# Fitting a helical minibinder to UPF0311 protein KKE02_02990

How can a small helical protein settle against a surface that mixes charge with grease? This site on UPF0311 protein KKE02_02990, from Alphaproteobacteria, places arginines and acidic residues among leucines, isoleucines and prolines. Covering hydrophobic groups generally pays, but burying a charge without a partner costs energy.

Target: MTTETTPFLIFECSIGKPVSLGDAGQGARRMIPITGGTFTGEIAGRILGDGADWQFVLPDGTIELSAHYILETEDGARIEVNSDGLRAGAPEVLEALARGESLSPDQYYFRTAMRFRTGAAKYAHLNRQLYVARGARAPAGVRLEVFRVL

Starting binder, 93 residues: SNERMEKIIKRLMELVAENPDDAQFWEYLQEALYEYAYKAKTKEEFAEVMKDLIDIYEEVAKEGGSEELEEFFEEEVEQLKEDFKKRKERLKQ

Predicted starting complex, target first:
Amino acid sequence: MTTETTPFLIFECSIGKPVSLGDAGQGARRMIPITGGTFTGEIAGRILGDGADWQFVLPDGTIELSAHYILETEDGARIEVNSDGLRAGAPEVLEALARGESLSPDQYYFRTAMRFRTGAAKYAHLNRQLYVARGARAPAGVRLEVFRVL
Amino acid sequence: SNERMEKIIKRLMELVAENPDDAQFWEYLQEALYEYAYKAKTKEEFAEVMKDLIDIYEEVAKEGGSEELEEFFEEEVEQLKEDFKKRKERLKQ
Repeated sequence: MTTETTPFLIFECSIGKPVSLGDAGQGARRMIPITGGTFTGEIAGRILGDGADWQFVLPDGTIELSAHYILETEDGARIEVNSDGLRAGAPEVLEALARGESLSPDQYYFRTAMRFRTGAAKYAHLNRQLYVARGARAPAGVRLEVFRVL
Repeated sequence: SNERMEKIIKRLMELVAENPDDAQFWEYLQEALYEYAYKAKTKEEFAEVMKDLIDIYEEVAKEGGSEELEEFFEEEVEQLKEDFKKRKERLKQ
């Protein structure tokens, strides 16, 4: 089993400041607002600003992610996104920032399993395919490279 | 070590003050504060951690800081205190 080597889509997500919900026993619960953005690739459009990423910050700095949001294509179709994953390697990232270094996606693990759902006939093939995404920090928020699982 | 994480926290406070619209720096700061405070297991250790965090914040604030950082840090300190109390209460049960 493999993935494609070229992204199916690239997301540029805008996000807001974290909203803390407190330590829920397993870790700190927080919500990251998804405030908008764009996506490009085989399909293009915008990310709607009504979504969120519901996270646990674990005691070792590992982040469990569960994001739910909506895409709107240039031709007006709407696609629901569910994305669950992990971001690990925060100490190495934090040390690089402390030294004033540029960050590389290879310096940390940021991976999600992603699913789409849509009622738009033109994009119904998305309902029958699984995806993975590689995340990276970007100045405006989060960049996601989305790959079809083959 | 504590010294390593304290340097990271100080740098993140500077980054959020300089780049308040970069939401990921706020995420990283929150993560670092939680991880640093979580290691304290006793009231004495926690008091020391809180003192150290406040000292770091005051150093940053004297060199510039920001109103957003001040508000965030005050809220986070209160949350960390509440979290510590909950952890100790859970251990009694």

All structures and outcomes here come from a prediction model, so real binding may differ. Each step edits the working design, the best so far, and is compared with it.

## 1. What do p.Leu12Glu, p.Asp22Gln, p.Tyr34Arg and p.Asp83Gln do?

Prediction: The variant ranks far worse, and the starting binder stays.

No reliable pose emerges, so only the old contacts are known. The binder's loop residue Asp22 pairs with target Arg137, while Tyr34 in helix 2 and Asp83 in helix 4 hydrogen-bond to target Asp23. Leu12 in helix 1 grazes target Leu94. Any of the edits could be responsible.

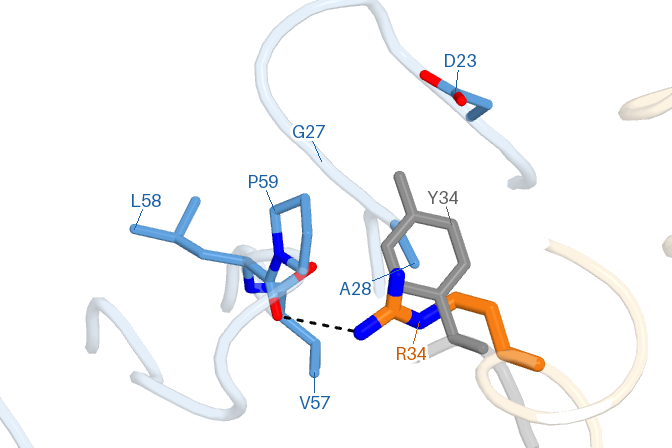
The p.Tyr34Arg edit near target Asp23, Ala28 and Val57, with the old side chain gray, the new one orange and target residues blue. In every panel, a dashed line is a polar contact in that particular model; a bond that most other predictions lack is treated as absent in the text.

## 2. How about p.Ile8Val, p.Trp26Tyr, p.Glu27Ala and p.Asp83Ser?

Prediction: Computed binding goes up, and this becomes the working design.

The binder's smaller Val8 still meets target Leu94 and Glu95, Tyr26 still covers target Lys17 and Pro18, and Ser83 hydrogen-bonds to target Asp23. In helix 2, Ala27 gives up a salt bridge to target Arg87, yet nearby Gln24 gains hydrogen bonds to the backbone of target Ala138 and Gly141. Trimming may let the helix seat better, though no edit is isolated.

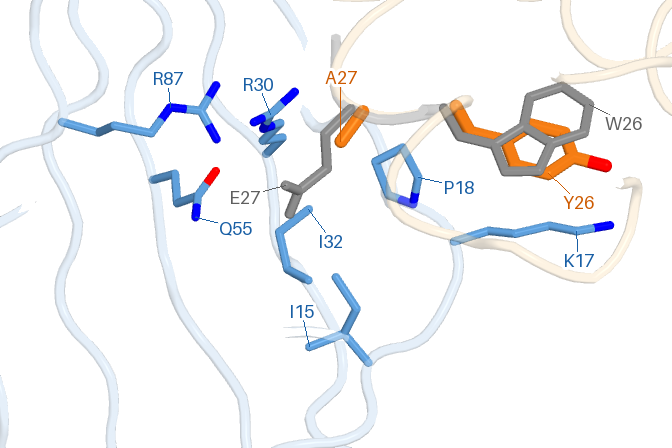
The p.Glu27Ala and p.Trp26Tyr edits beside target Lys17, Pro18, Arg30 and Arg87.

## 3. What follows from p.Arg4Glu, p.Pro20Val, p.Tyr38Leu and p.Glu68Asn?

Prediction: Affinity falls in the model, so these edits are dropped.

Binder Arg4 in helix 1 forms a salt bridge with target Glu95. Glutamate puts like charges together instead, a plausible cause. Binder Leu38 keeps tyrosine's contact with target Pro59, while positions 20 and 68 lose only a faint touch on target Lys17.

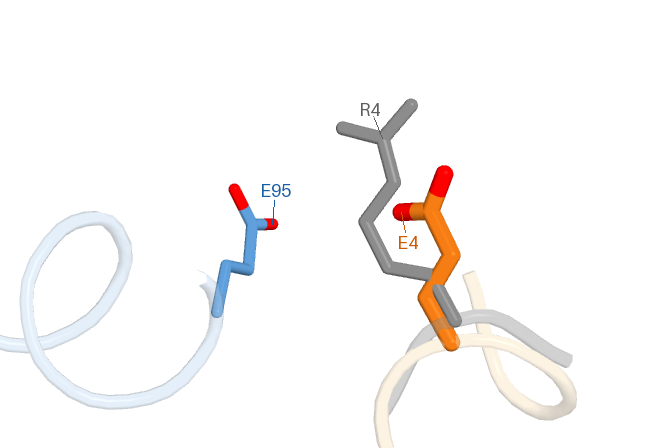
The p.Arg4Glu edit opposite target Glu95.

## 4. What does p.Glu31Tyr do alone?

Prediction: The binder is far less likely to bind, by the model, and Glu31 stays.

From helix 2, Glu31 forms salt bridges with target Arg30 and Arg87. Tyrosine reaches target Val57, Gly61, Ala90 and Leu94 but loses those bridges, and helix 1 sheds contacts too. The new packing apparently cannot replace the charge pairing.

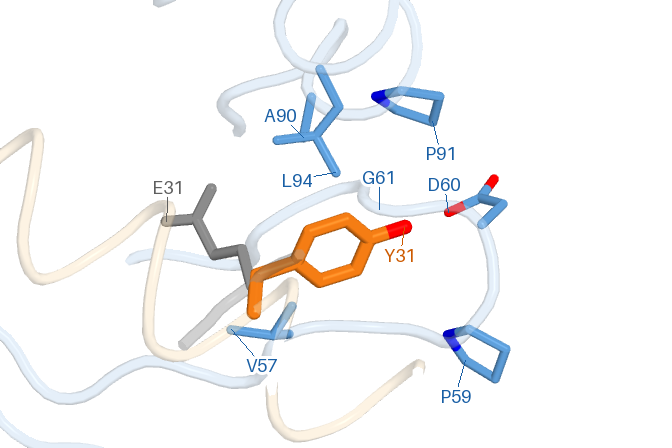
The p.Glu31Tyr edit among target Val57, Gly61, Ala90 and Leu94.

## 5. Where do p.Glu35Val and p.Ser83Asp lead?

Prediction: The pair ranks better and is carried forward.

Binder position 35, in helix 2, only skims the target around Pro59 and Asp60, so valine may help by removing a negative charge near that aspartate. The restored binder Asp83 hydrogen-bonds to the backbone of target Asp23, which also gains a salt bridge from binder Arg87 and a backbone hydrogen bond from binder Arg90. Either edit could account for the gain.

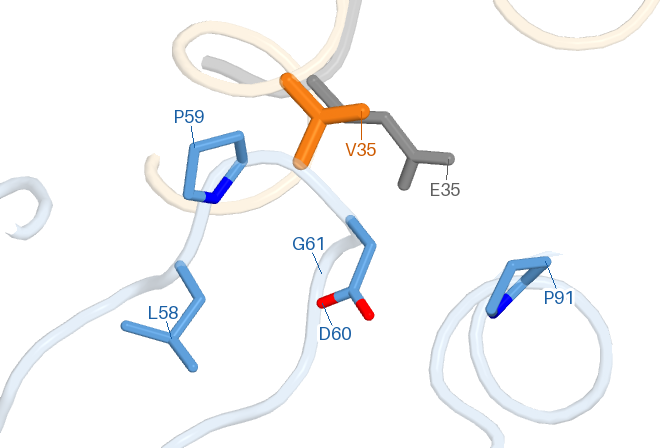
The p.Glu35Val edit near target Pro59, Asp60 and Gly61.

## 6. What comes of p.Gln24Met with p.Tyr34His?

Prediction: Computed binding goes down, and neither edit is kept.

Binder Met24 still touches target Ile15 but cannot make glutamine's hydrogen bonds. Further along helix 2, His34 retains only target Ala28, whereas tyrosine also reaches target Gly27 and Val57 and hydrogen-bonds to Asp23. The shorter ring may leave this patch poorly covered.

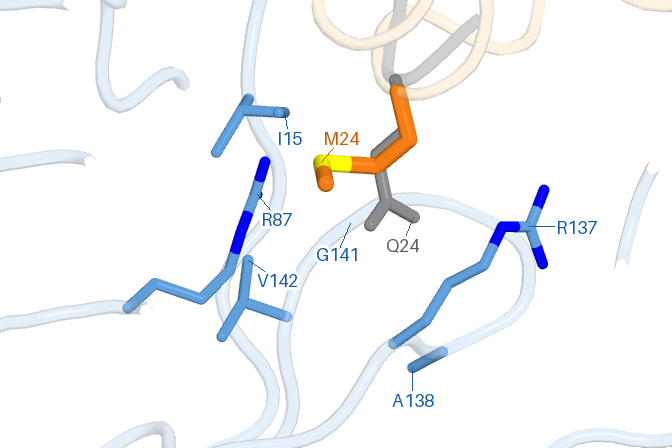
The p.Gln24Met edit beside target Ile15, Ala138 and Gly141.

## 7. How does p.Glu31Thr fare?

Prediction: It ranks worse, leaving the working design unchanged.

Binder Thr31 hydrogen-bonds to target Arg30 and touches Val57 and Leu94, but forms no salt bridge. With both a large and a small neutral replacement doing worse, the target's arginines seem to favor a negative charge here.

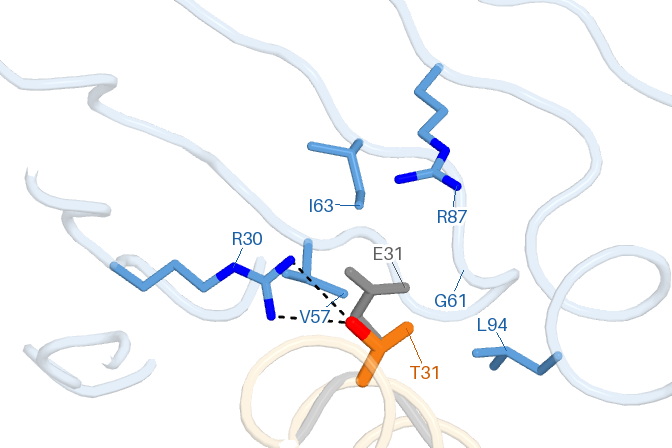
The p.Glu31Thr edit near target Arg30, Val57 and Arg87.

## 8. Does p.Lys86Arg change anything?

Prediction: Computed binding holds about level, and lysine stays.

At this binder position in helix 4, either side chain only brushes target Asp23. The edit conserves charge at the edge of the interface, which probably explains the indifference.

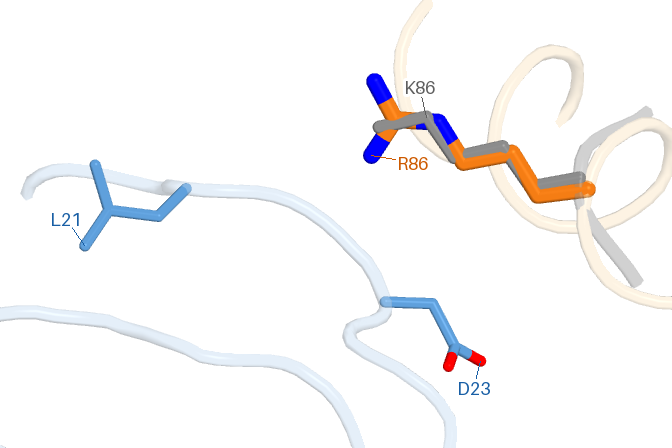
The p.Lys86Arg edit near target Leu21 and Asp23.

## 9. What about p.Gln24Ile with p.Glu76Gln?

Prediction: The variant ranks about the same and is not adopted.

Binder Ile24 keeps contact with target Ile15 but loses the hydrogen bonds to the backbone of Ala138 and Gly141. Binder position 76, in helix 4, grazes target Ser20 either way. Unless the edits offset each other, those bonds look dispensable, which casts suspicion on His34 in step 6.

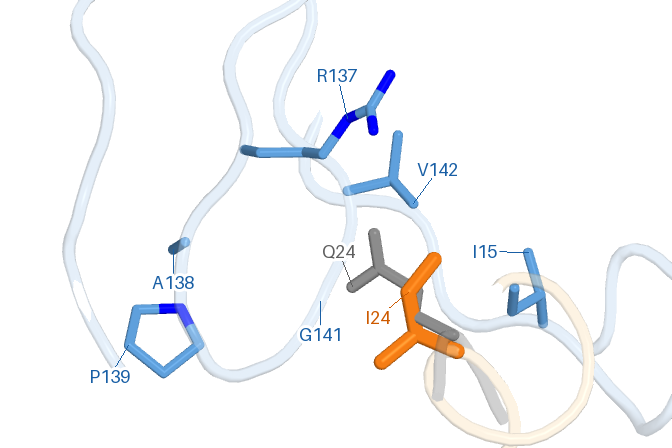
The p.Gln24Ile edit beside target Ile15, Arg137 and Gly141.

## 10. What happens with p.Tyr28Val, p.Phe72Leu, p.Glu76Arg and p.Gln79Arg?

Prediction: Affinity falls sharply in the model, and the set is discarded.

The variant cannot be placed with confidence. In the working design, Tyr28 in helix 2 lies against target Arg87, Leu94, Leu97 and Arg137, a span valine is unlikely to cover. Helix 4 also loses the Phe72 ring over target Pro18 and gains positive charge near target Ser20, so the cause remains open.

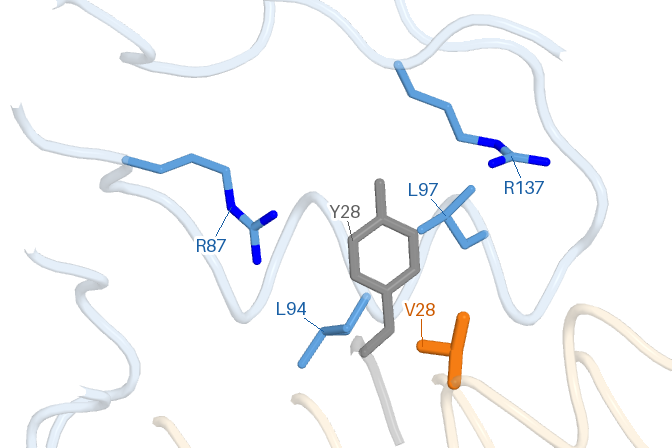
The p.Tyr28Val edit, laid onto the earlier design's pose, with target Arg87, Leu94, Leu97 and Arg137.

## 11. What is the effect of p.Leu15Asn?

Prediction: Computed binding goes up, and Asn15 joins the working design.

Binder Leu15 in helix 1 hardly reaches target Leu97. Asparagine instead hydrogen-bonds to the backbone of target Ala98, and binder Phe25 gains contact with target Gly100. Backbone carbonyls near a helix end often lack partners, so an amide plausibly suits this spot better than a loosely packed leucine.

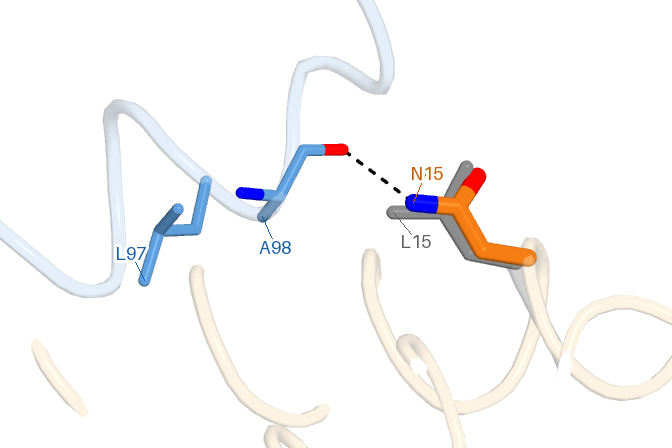
The p.Leu15Asn edit beside target Leu97 and Ala98.

## 12. How do p.Arg4Tyr, p.Ala27Leu, p.Ala32Glu and p.Arg87Gln play out?

Prediction: The result ranks far worse, and none is retained.

The binder loses its salt bridges from Arg4 to target Glu95, from Arg87 to target Asp23 and, indirectly, from Asp22 to target Arg137. Binder Glu32 finds no steady partner. Binder Leu27 adds packing on target Pro18, Arg30 and Ile32, but the lost charge pairs may outweigh it.

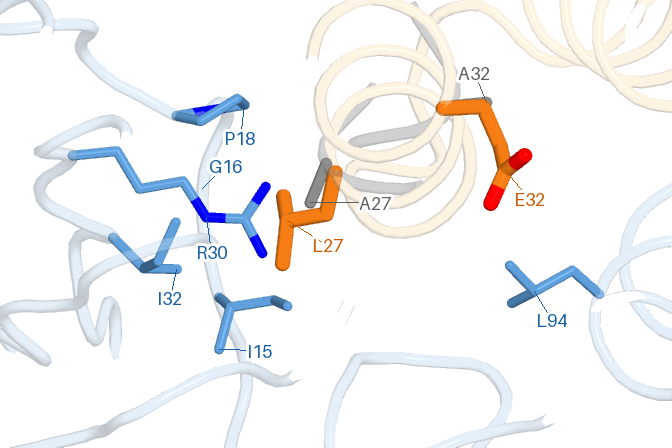
The p.Ala27Leu and p.Ala32Glu edits with target Pro18, Arg30, Ile32 and Leu94.

## 13. What do p.Asp22Glu and p.Phe25Leu bring?

Prediction: By the model, binding becomes less likely, so both are dropped.

Binder Glu22 keeps the charge yet loses the salt bridge to target Arg137. Leu25, early in helix 2, loses phenylalanine's contacts with that arginine and target Gly100. Both edits look conservative, but side-chain length and shape seem to matter here.

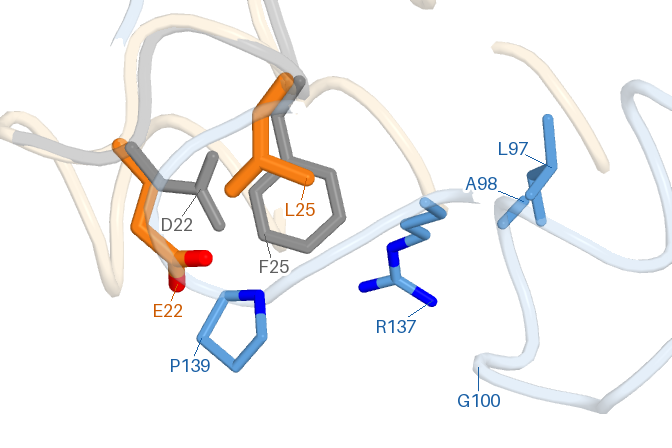
The p.Phe25Leu and p.Asp22Glu edits near target Gly100, Arg137 and Pro139.

## 14. And p.Ala23Gly, p.Tyr28Asp, p.Tyr38Pro and p.Lys88Gln?

Prediction: Computed binding goes down, and the working design stands.

Binder Gly23 loosens the contact with target Ile15, Gly16 and Lys17. Binder Asp28 pairs with target Arg137, but leaves Leu97 behind, and binder Asp22 loses its own bridge. Binder Pro38 lets go of target Pro59, while position 88 has no steady contact either way. Glycine and proline may also destabilize helix 2.

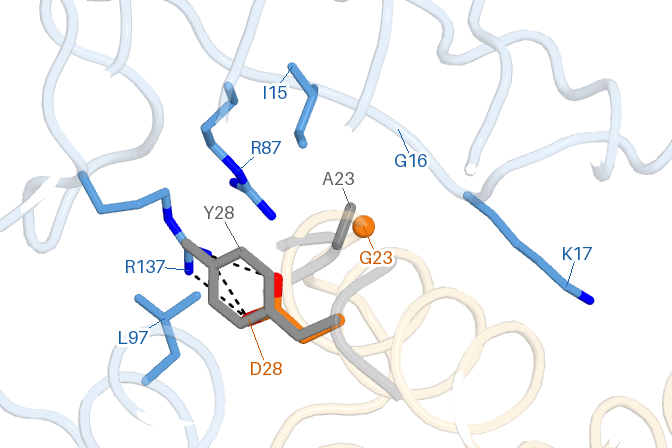
The p.Ala23Gly and p.Tyr28Asp edits with target Ile15, Lys17, Leu97 and Arg137.

## 15. What results from p.Gln24Met, p.Tyr26Leu, p.Phe72Tyr and p.Asp83Glu?

Prediction: The variant ranks worse and is set aside.

Binder Met24 trades a hydrogen bond for packing on target Val142, Leu26 keeps tyrosine's partners, and Tyr72 loses target Pro18. Binder Glu83 no longer hydrogen-bonds to target Asp23, and the bridges to that residue from binder Arg87 and Arg90 vanish. This disrupted network is one plausible cause.

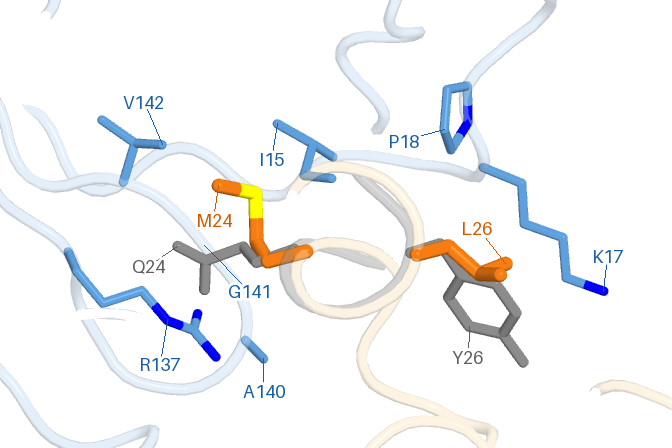
The p.Gln24Met and p.Tyr26Leu edits beside target Ile15, Lys17, Pro18 and Val142.

## What this target wants

The best design comes from step 11. It ranks far better than the start, has a confidently predicted interface, and carries p.Ile8Val, p.Leu15Asn, p.Trp26Tyr, p.Glu27Ala and p.Glu35Val.

Final binder: SNERMEKVIKRLMENVAENPDDAQFYAYLQEALYVYAYKAKTKEEFAEVMKDLIDIYEEVAKEGGSEELEEFFEEEVEQLKEDFKKRKERLKQ

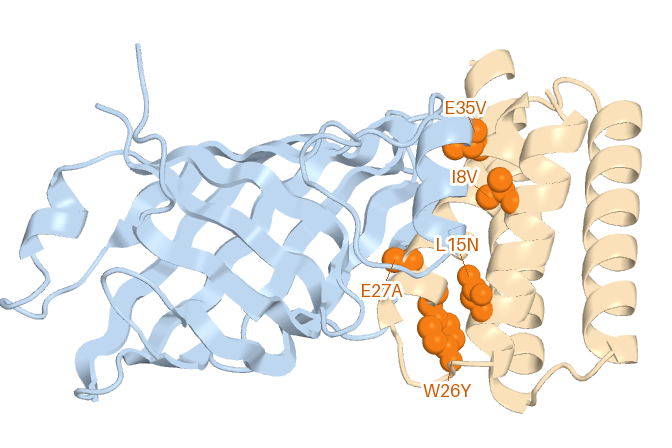
The final complex, with the target pale blue, the binder pale orange and side chains that differ from the start as orange spheres.

The predictions most clearly favor two binder residues tested alone: Glu31, facing target Arg30 and Arg87, and Asn15, bonding to the backbone of target Ala98.

Grouped edits give softer evidence for the rest. On binder helix 2, they favor aromatic rings at 25, 28 and 34, alanine at 23 and 27, and valine at 35. They also favor binder Arg4 opposite target Glu95, binder Asp22 opposite target Arg137, and binder Asp83, Arg87 and Arg90 around target Asp23. Binder positions 24, 76 and 86 tolerate some change.

The model argues against neutralizing Glu31, placing an acid opposite target Glu95, shrinking the aromatics at 25, 28 and 34, or trading established salt bridges for extra packing.